Shaping a minibinder against the sigma factor YlaC

The starting design is an 86-residue minibinder that lays its third helix across a largely nonpolar surface of the Corynebacterium RNA polymerase sigma factor YlaC, with its other two helices adding contacts alongside.

Target sequence: MRDRFTRYYRDCYPGVLAFCRRRAPLDAAEDLTAEVFARAWRNLSNVRDPTRPLPWLYGIARNVVGEYYRSAARHPEQPAEDMGERAVAARTDAVDASIDVTRALRSLSADDQEILMLSAWEDLTPKDIAEVFNISPNTARVRIHRARTRLAQALEGVPQ

Starting binder: SYEEFMRLSREALEELKEALKGLKEDVKNGNISEEKRKLLMKWFKAMVKIFKETKDRLEKGEITPKERDEKLQEMDLMHVVIKIQI

Predicted starting complex, target first:
């Protein structure tokens, strides 16, 4: 158990850290990563495939990040809403193209965005995504196809 | 931090640069259109420009940690879209 956890930590720490950095503020990412591995230690017997722990760890990381944002939403001490007005004033053509493309992705449901991120960043197979979401592989395949199709449709409106 | 922004941004850009090199072959094979290849290159160039401008501001101390993270997130979302469309 201890030796297996040590291998998981050494082998998977960069992937879990990258997962957290892509989904949370950089200043929070290391603490979130530490929480993922603390939970993994407590639940080590629950790993589905001991030879491939990363999808299981991503499932834990997804929960940790979700809890982070739910906690932040309950304590909105910094008025994040003020940011929109100040952020709009400085634009270049590159920034404008970026806004249009990222708006297309953000127009999708949260579940569709998350599935696309897992496919693109973590290079997960449908079976691995099924483990992260605790759904069947066939359901994961359907949702991945749906998310890709919806992104393509949203991008048809982006200027060339 | 500066080091993490640089590492994450460079890794994403290098990954996309290598993937985009294969697009000319994909056009020959009929897997994508030339118009789509050009659009993906335009988006990649926009991502590179965001990186260069943010790097310059970081080196001059003219960006807050919050602004840095917003630029990284913008690049990250572009990375997702470009990679999915390849």
């Amino acid at each position: 158990m201890r030796d297996r956890f040590t291998r998981y930590y050494r082998d998977c720490y960069p992937g879990v850290l990258a997962f957290c950095r892509r989904r949370a503020p950089l200043d929070a990412a290391e603490d979130l990563t530490a929480e993922v591995f603390a939970r993994a230690w407590r639940n080590l017997s629950n790993v589905r495939d001991p030879t491939r722990p990363l999808p299981w760890l991503y499932g834990i990381a997804r929960n940790v990040v979700g809890e982070y944002y739910r906690s932040a939403a309950r304590h909105p001490e910094q008025p994040a809403e003020d940011m929109g007005e100040r952020a709009v004033a400085a634009r270049t053509d590159a920034v404008d193209a970026s806004i249009d493309v990222t708006r297309a992705l953000r127009s999708l449901s949260a579940d569709d965005q998350e599935i696309l991120m897992l496919s693109a960043w973590e290079d997960l197979t449908p079976k691995d995504i099924a483990e992260v979401f605790n759904i069947s592989p066939n359901t994961a395949r359907v949702r991945i196809h749906r998310a890709r199709t919806r992104l393509a449709q949203a991008l048809e409106g982006v200027p060339q | 931090s500066y080091e993490e922004f640089m590492r994450l941004s460079r890794e994403a850009l290098e990954e996309l640069k290598e993937a985009l090199k294969g697009l000319k072959e994909d056009v020959k094979n009929g897997n994508i259109s030339e118009e789509k290849r050009k659009l993906l290159m335009k988006w990649f160039k926009a991502m590179v420009k965001i990186f260069k401008e943010t790097k310059d501001r970081l080196e001059k101390g003219e960006i807050t940690p919050k602004e840095r993270d917003e630029k990284l997130q913008e690049m990250d979302l572009m990375h997702v879209v470009i990679k999915i469309q390849i």

On helix 3, binder L77, V80, V81 and I84 meet a patch that includes target L105, L116, A120 and L155, while binder D76 and H79 touch target W121. Binder D69 and L72 lie against target L26, and helix 1 reaches target R21. All structures and binding outcomes here come from computation, with nothing measured. Each variant is built on the running best, initially this design.

Would one expect E74Q to bind less well than the start? No, comparable binding is predicted. Binder E74 only grazes target S98 and T102, so its charge seems to matter little. Neighbouring binder Q73 loses its hydrogen bond to target R106, and the starting design stays.

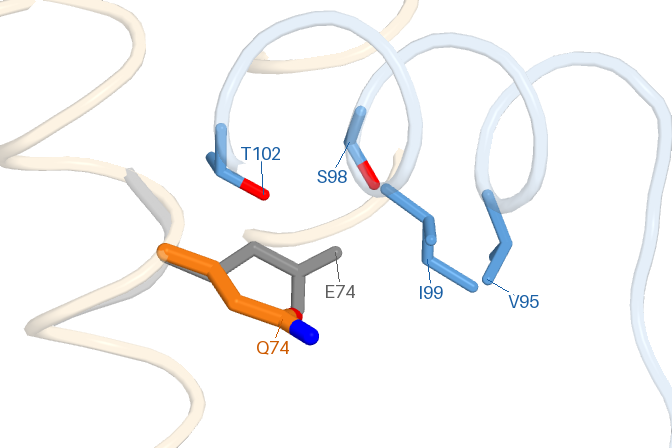
E74Q, with the old side chain gray, the new one orange, and target V95, S98, I99 and T102 blue. These views use one predicted model apiece and draw its polar contacts as dashes; a bond that most other predictions lack is treated as absent in the text.

Is the variant with L8E and Q85F a tighter or looser binder? Looser, by prediction. In helix 1, glutamate gives up most of the leucine's contact with target R21. At the end of helix 3, phenylalanine adds target L151 and A152, but binder V81 slips from target L155 to L151. Either substitution could be responsible.

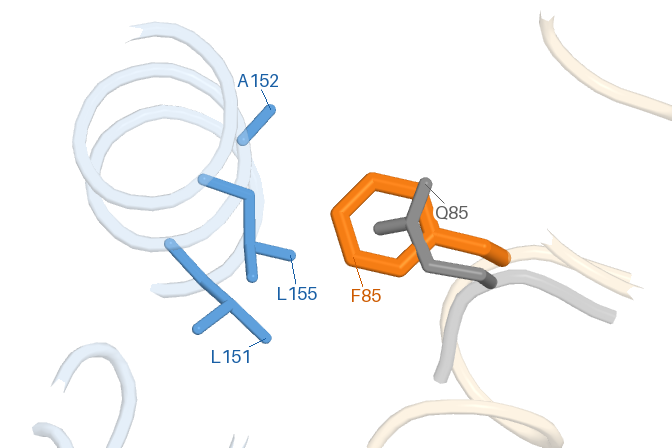
Q85F beside target L151, A152 and L155.

Are S1F and V80I bad news for binding? Yes, a large loss is predicted. The binder's new terminal phenylalanine rests on target L26, while I80 loses the valine's contact with target L105. The larger residue may fit this central site poorly, though it is not tested alone.

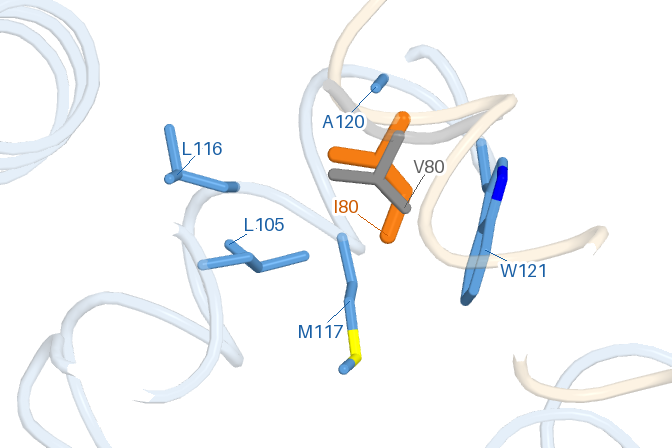
V80I among target L105, L116, M117, A120 and W121.

Does pairing L8I with I84Y enhance affinity, reduce it or do neither? It greatly reduces predicted affinity. Binder I8 still touches target R21, and Y84 adds a hydrogen bond to target S119. However, binder H79 leaves target W121 and binder V80 leaves target L116, suggesting that the bulky ring disturbs the seating of helix 3.

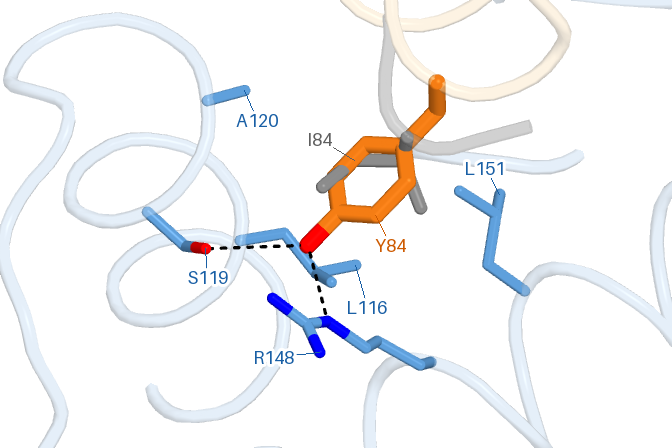
I84Y among target L116, S119, A120, R148 and L151.

Does R7Q leave affinity intact? Yes, predicted affinity holds. Glutamine removes a positive binder charge near the positive target R21 but finds no lasting partner. That repulsion is probably minor, and the substitution is not kept.

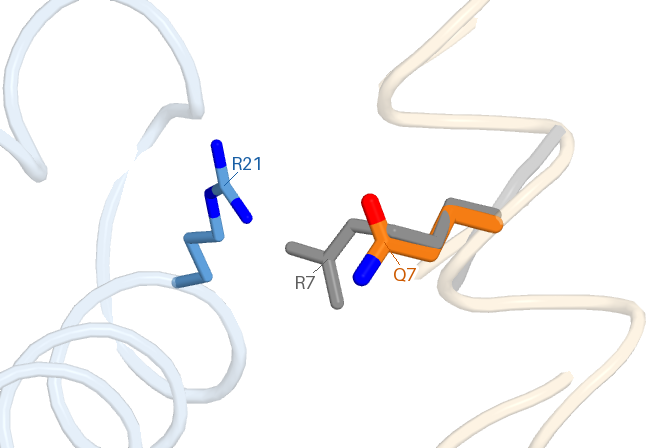
R7Q near target R21.

Would one anticipate weaker binding from K42E with V81F? Yes, far weaker binding is predicted. Binder K42, in helix 2, originally hydrogen-bonds to the backbone of target Q160, and binder V81 nestles against target V101, L105 and L155. The variant cannot be placed reliably on the target, so crowding by phenylalanine is only a guess.

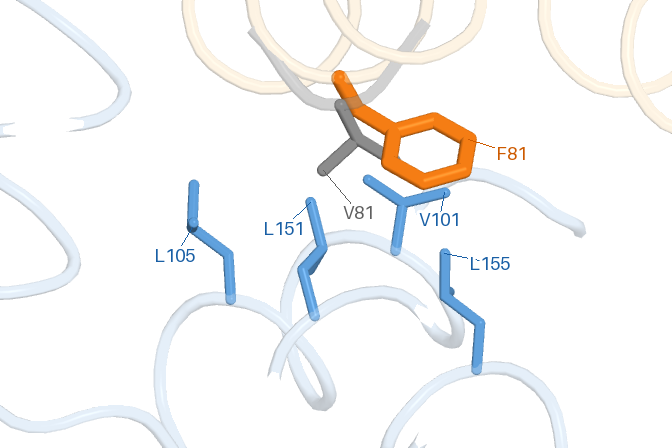
V81F with target V101, L105, L151 and L155.

Do E4Q and K66V tighten or loosen binding? Neither, in the prediction. The binder gives up E4's salt bridge to target R21 and K66's contact with target M83, both apparently dispensable. The starting design remains the running best.

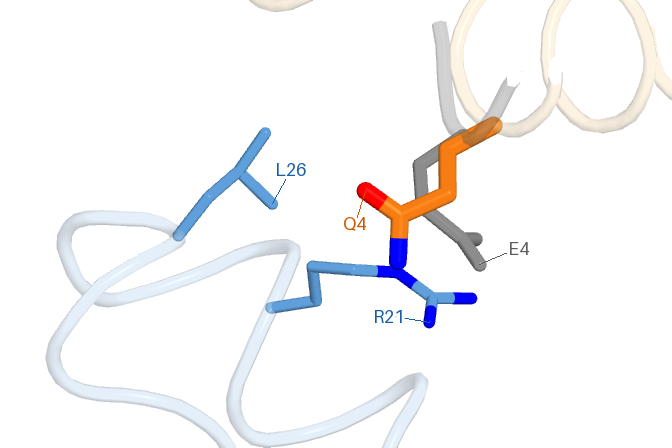
E4Q near target R21 and L26.

Is combining E74Q with D76Y bad news? No, predicted binding improves, and this becomes the running best. Binder Q74 hydrogen-bonds to target S98, while Y76 keeps the aspartate's contact with target W121 and also reaches target R22. Since E74Q alone is neutral, tyrosine is the likelier contributor, its ring offering a broad face to tryptophan and arginine.

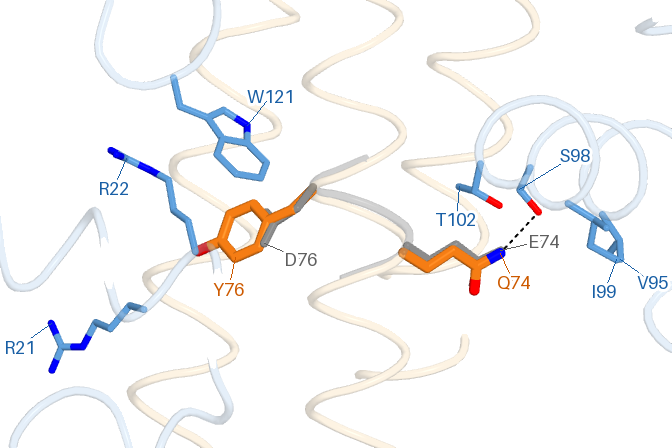
D76Y and E74Q with target residues including R22, S98, T102 and W121.

Is E4R enhancing, reducing or neutral for affinity? It is predicted to be neutral and is not kept. Binder position 4 still touches target L26, but its salt bridge to target R21 becomes a meeting of like charges. Tolerance of this reversal suggests that the bridge contributes little.

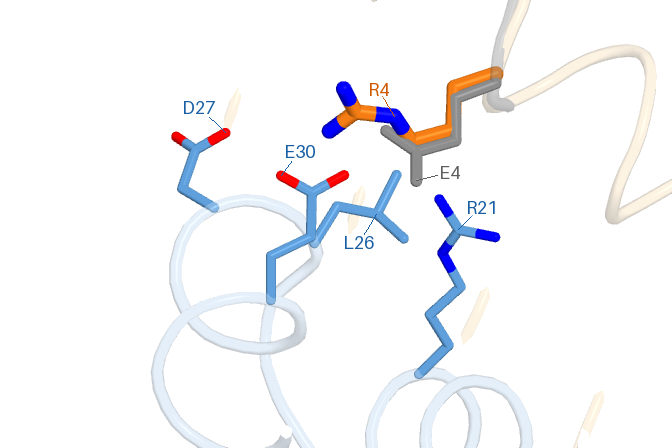
E4R near target R21, L26, D27 and E30.

Does affinity survive K83N with I84Q intact? No, predicted affinity drops. Binder N83 lacks the lysine's hydrogen bond to the backbone of target A120. Binder Q84 hydrogen-bonds to target R148 but loses contact with A120, and its amide may be a poor match for the nonpolar target L116 and L151.

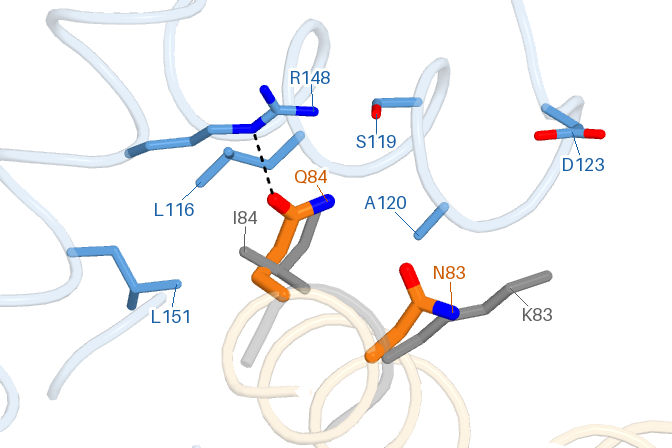
I84Q and K83N with target residues including L116, A120, R148 and L151.

Should E4R with D69E bind less well than the running best? Yes, weaker binding is expected. E4R alone is neutral, which points to D69E. Binder D69 hydrogen-bonds to the backbone of target L26, whereas glutamate touches L26 without that bond, perhaps because its extra carbon misplaces the carboxylate.

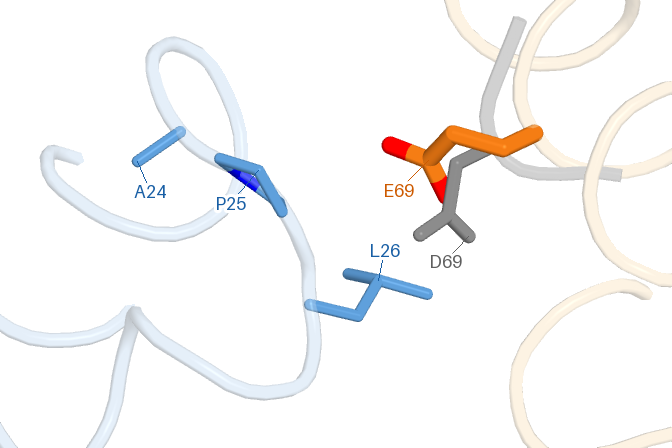
D69E beside target A24, P25 and L26.

Is binding tighter or looser with E4D and K49Q? Neither; predicted affinity is about that of the running best, which stays. The shorter binder D4 loses the salt bridge to target R21, while Q49 in helix 2 settles against target A94, which lysine only brushes in the running best.

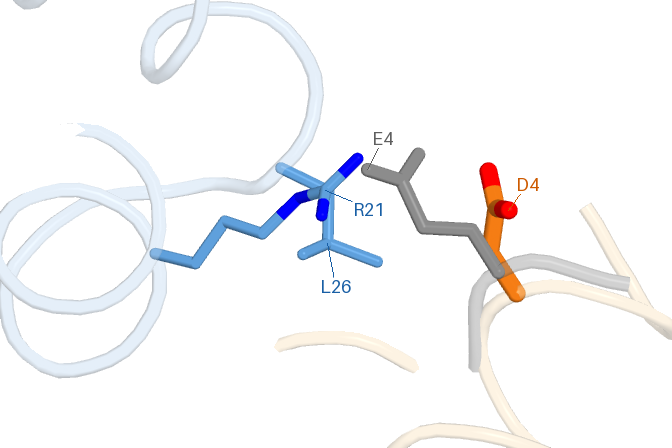
E4D near target R21 and L26.

Do D69I and L72E spell trouble for binding? Yes, the predicted loss is large. Binder I69 touches target P25, but its side chain cannot hydrogen-bond to the backbone of target L26. Binder E72 puts a charge against that same leucine, replacing a nonpolar pairing. Both may hurt, and binder Q74 also loses its bond to target S98.

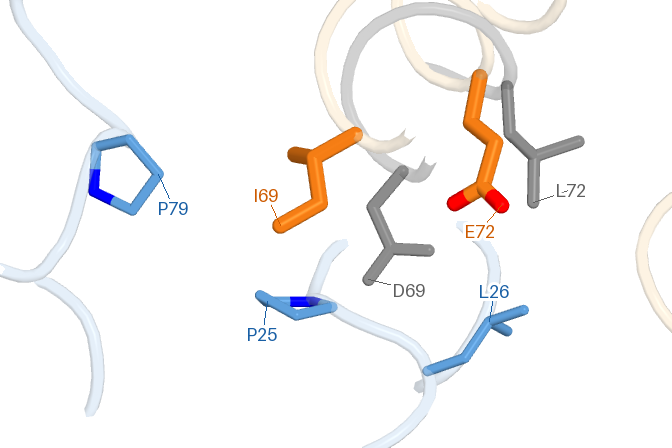
D69I and L72E with target P25, L26 and P79.

How should H79F be classed: enhancing, reducing or neutral? It enhances predicted affinity and is carried forward. Histidine's hydrogen bond to target W121 disappears, but phenylalanine lies against both target A120 and W121, and binder A12 now touches W121 too. Nonpolar coverage appears to be worth more here than that bond.

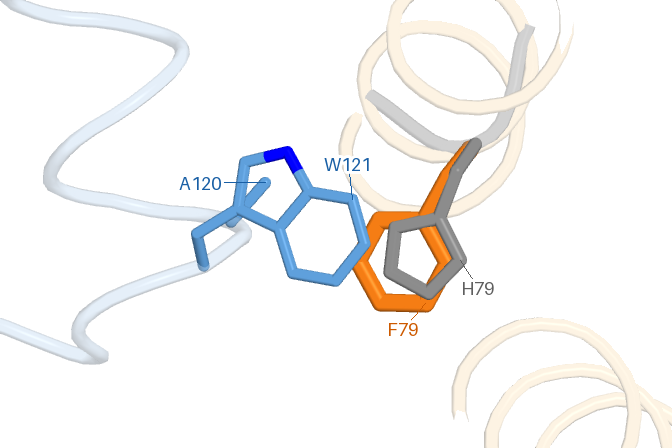
H79F beside target A120 and W121.

Do V80L and I84W preserve affinity? No, predicted affinity falls sharply. Binder L80 loses target A120 and W121, and although W84 hydrogen-bonds to the backbone of target L116, binder F79 and K83 also lose their packing against A120. The added bulk plausibly keeps helix 3 from lying flush.

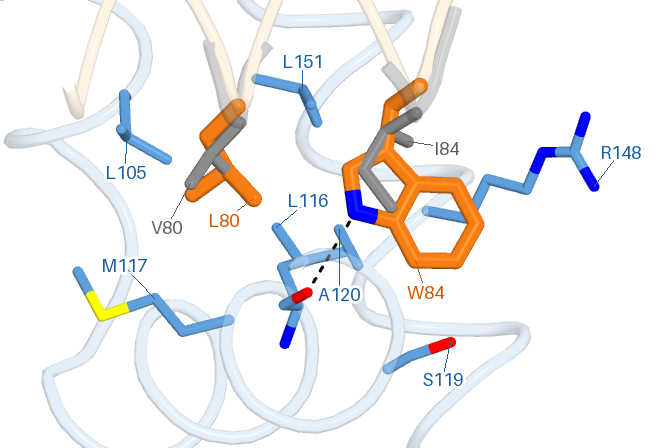
I84W and V80L with target residues including L105, L116, A120 and R148.

Would one expect R68M with L77D to weaken binding? No, better binding is predicted, and both join the running best. Binder position 68 only skims the target before and after. Binder D77 retains the leucine's contacts with target T102 and L105 and forms a salt bridge with target R106. The binder also shifts: its E4 leaves target R21, while its R7 and E11 pair with target E30 and R21, respectively. These charge pairs may explain the gain, but neither substitution is tested alone.

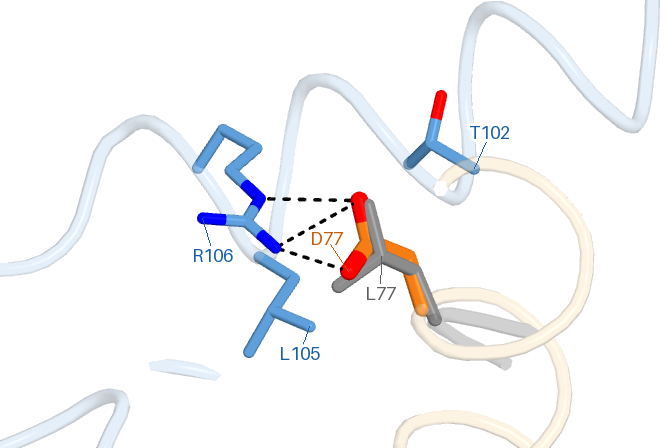
L77D beside target T102, L105 and R106.

Do E15Y and L72Y make a tighter or looser binder? A much looser one is predicted. Binder E15's salt bridges to target R21 and R22 vanish, as does L72's contact with target L26, and neither tyrosine finds a stable partner. The binder shifts, also breaking its R7 bridge to target E30.

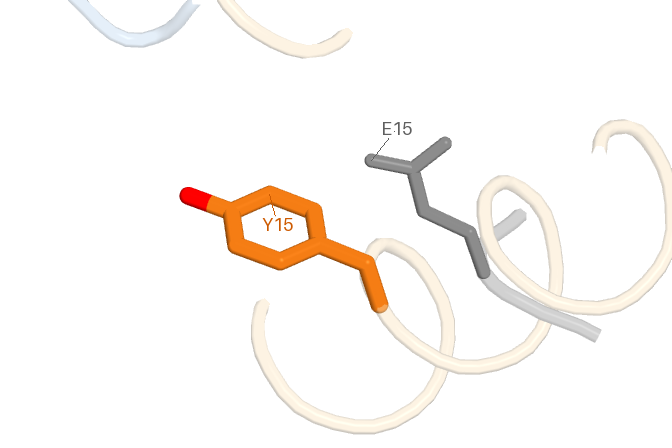
E15Y, with the old binder laid onto the new pose and no target residue near enough to draw.

The overall best design carries R68M, E74Q, D76Y, L77D and H79F, and is predicted to bind far better than the start, with a confidently modelled interface.

Final binder: SYEEFMRLSREALEELKEALKGLKEDVKNGNISEEKRKLLMKWFKAMVKIFKETKDRLEKGEITPKEMDEKLQQMYDMFVVIKIQI

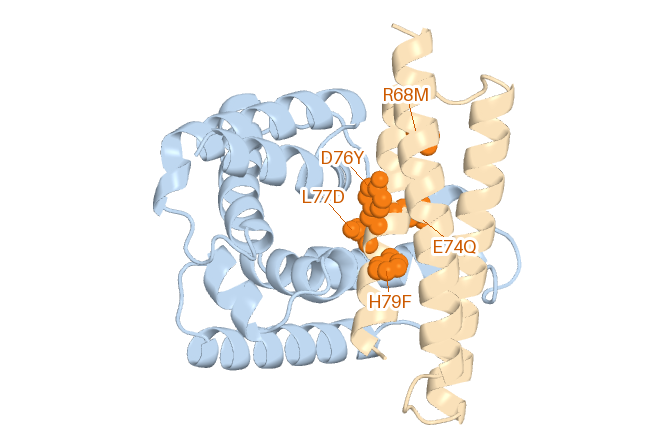
The final complex, with the target pale blue, the binder pale orange and the substituted side chains as orange spheres.

The predictions favor an interface carried by binder helix 3, with compact, branched V80, V81 and I84 on the target's nonpolar patch and aromatic Y76 and F79 around target W121. They favor keeping binder D69 for its backbone hydrogen bond and a nonpolar L72 against target L26. The best design also matches the target's arginines with acids, placing binder D77 at target R106 and binder E11 and E15 by target R21 and R22, though their separate contributions are unknown.

Binder positions 4, 7, 49, 66 and 74 tolerate the substitutions tried before the pose shifts. The predictions argue against added bulk at binder positions 80, 81 and 84, a polar residue at 84, and loss of the contacts around target L26, with the caution that these lessons rest mostly on paired substitutions.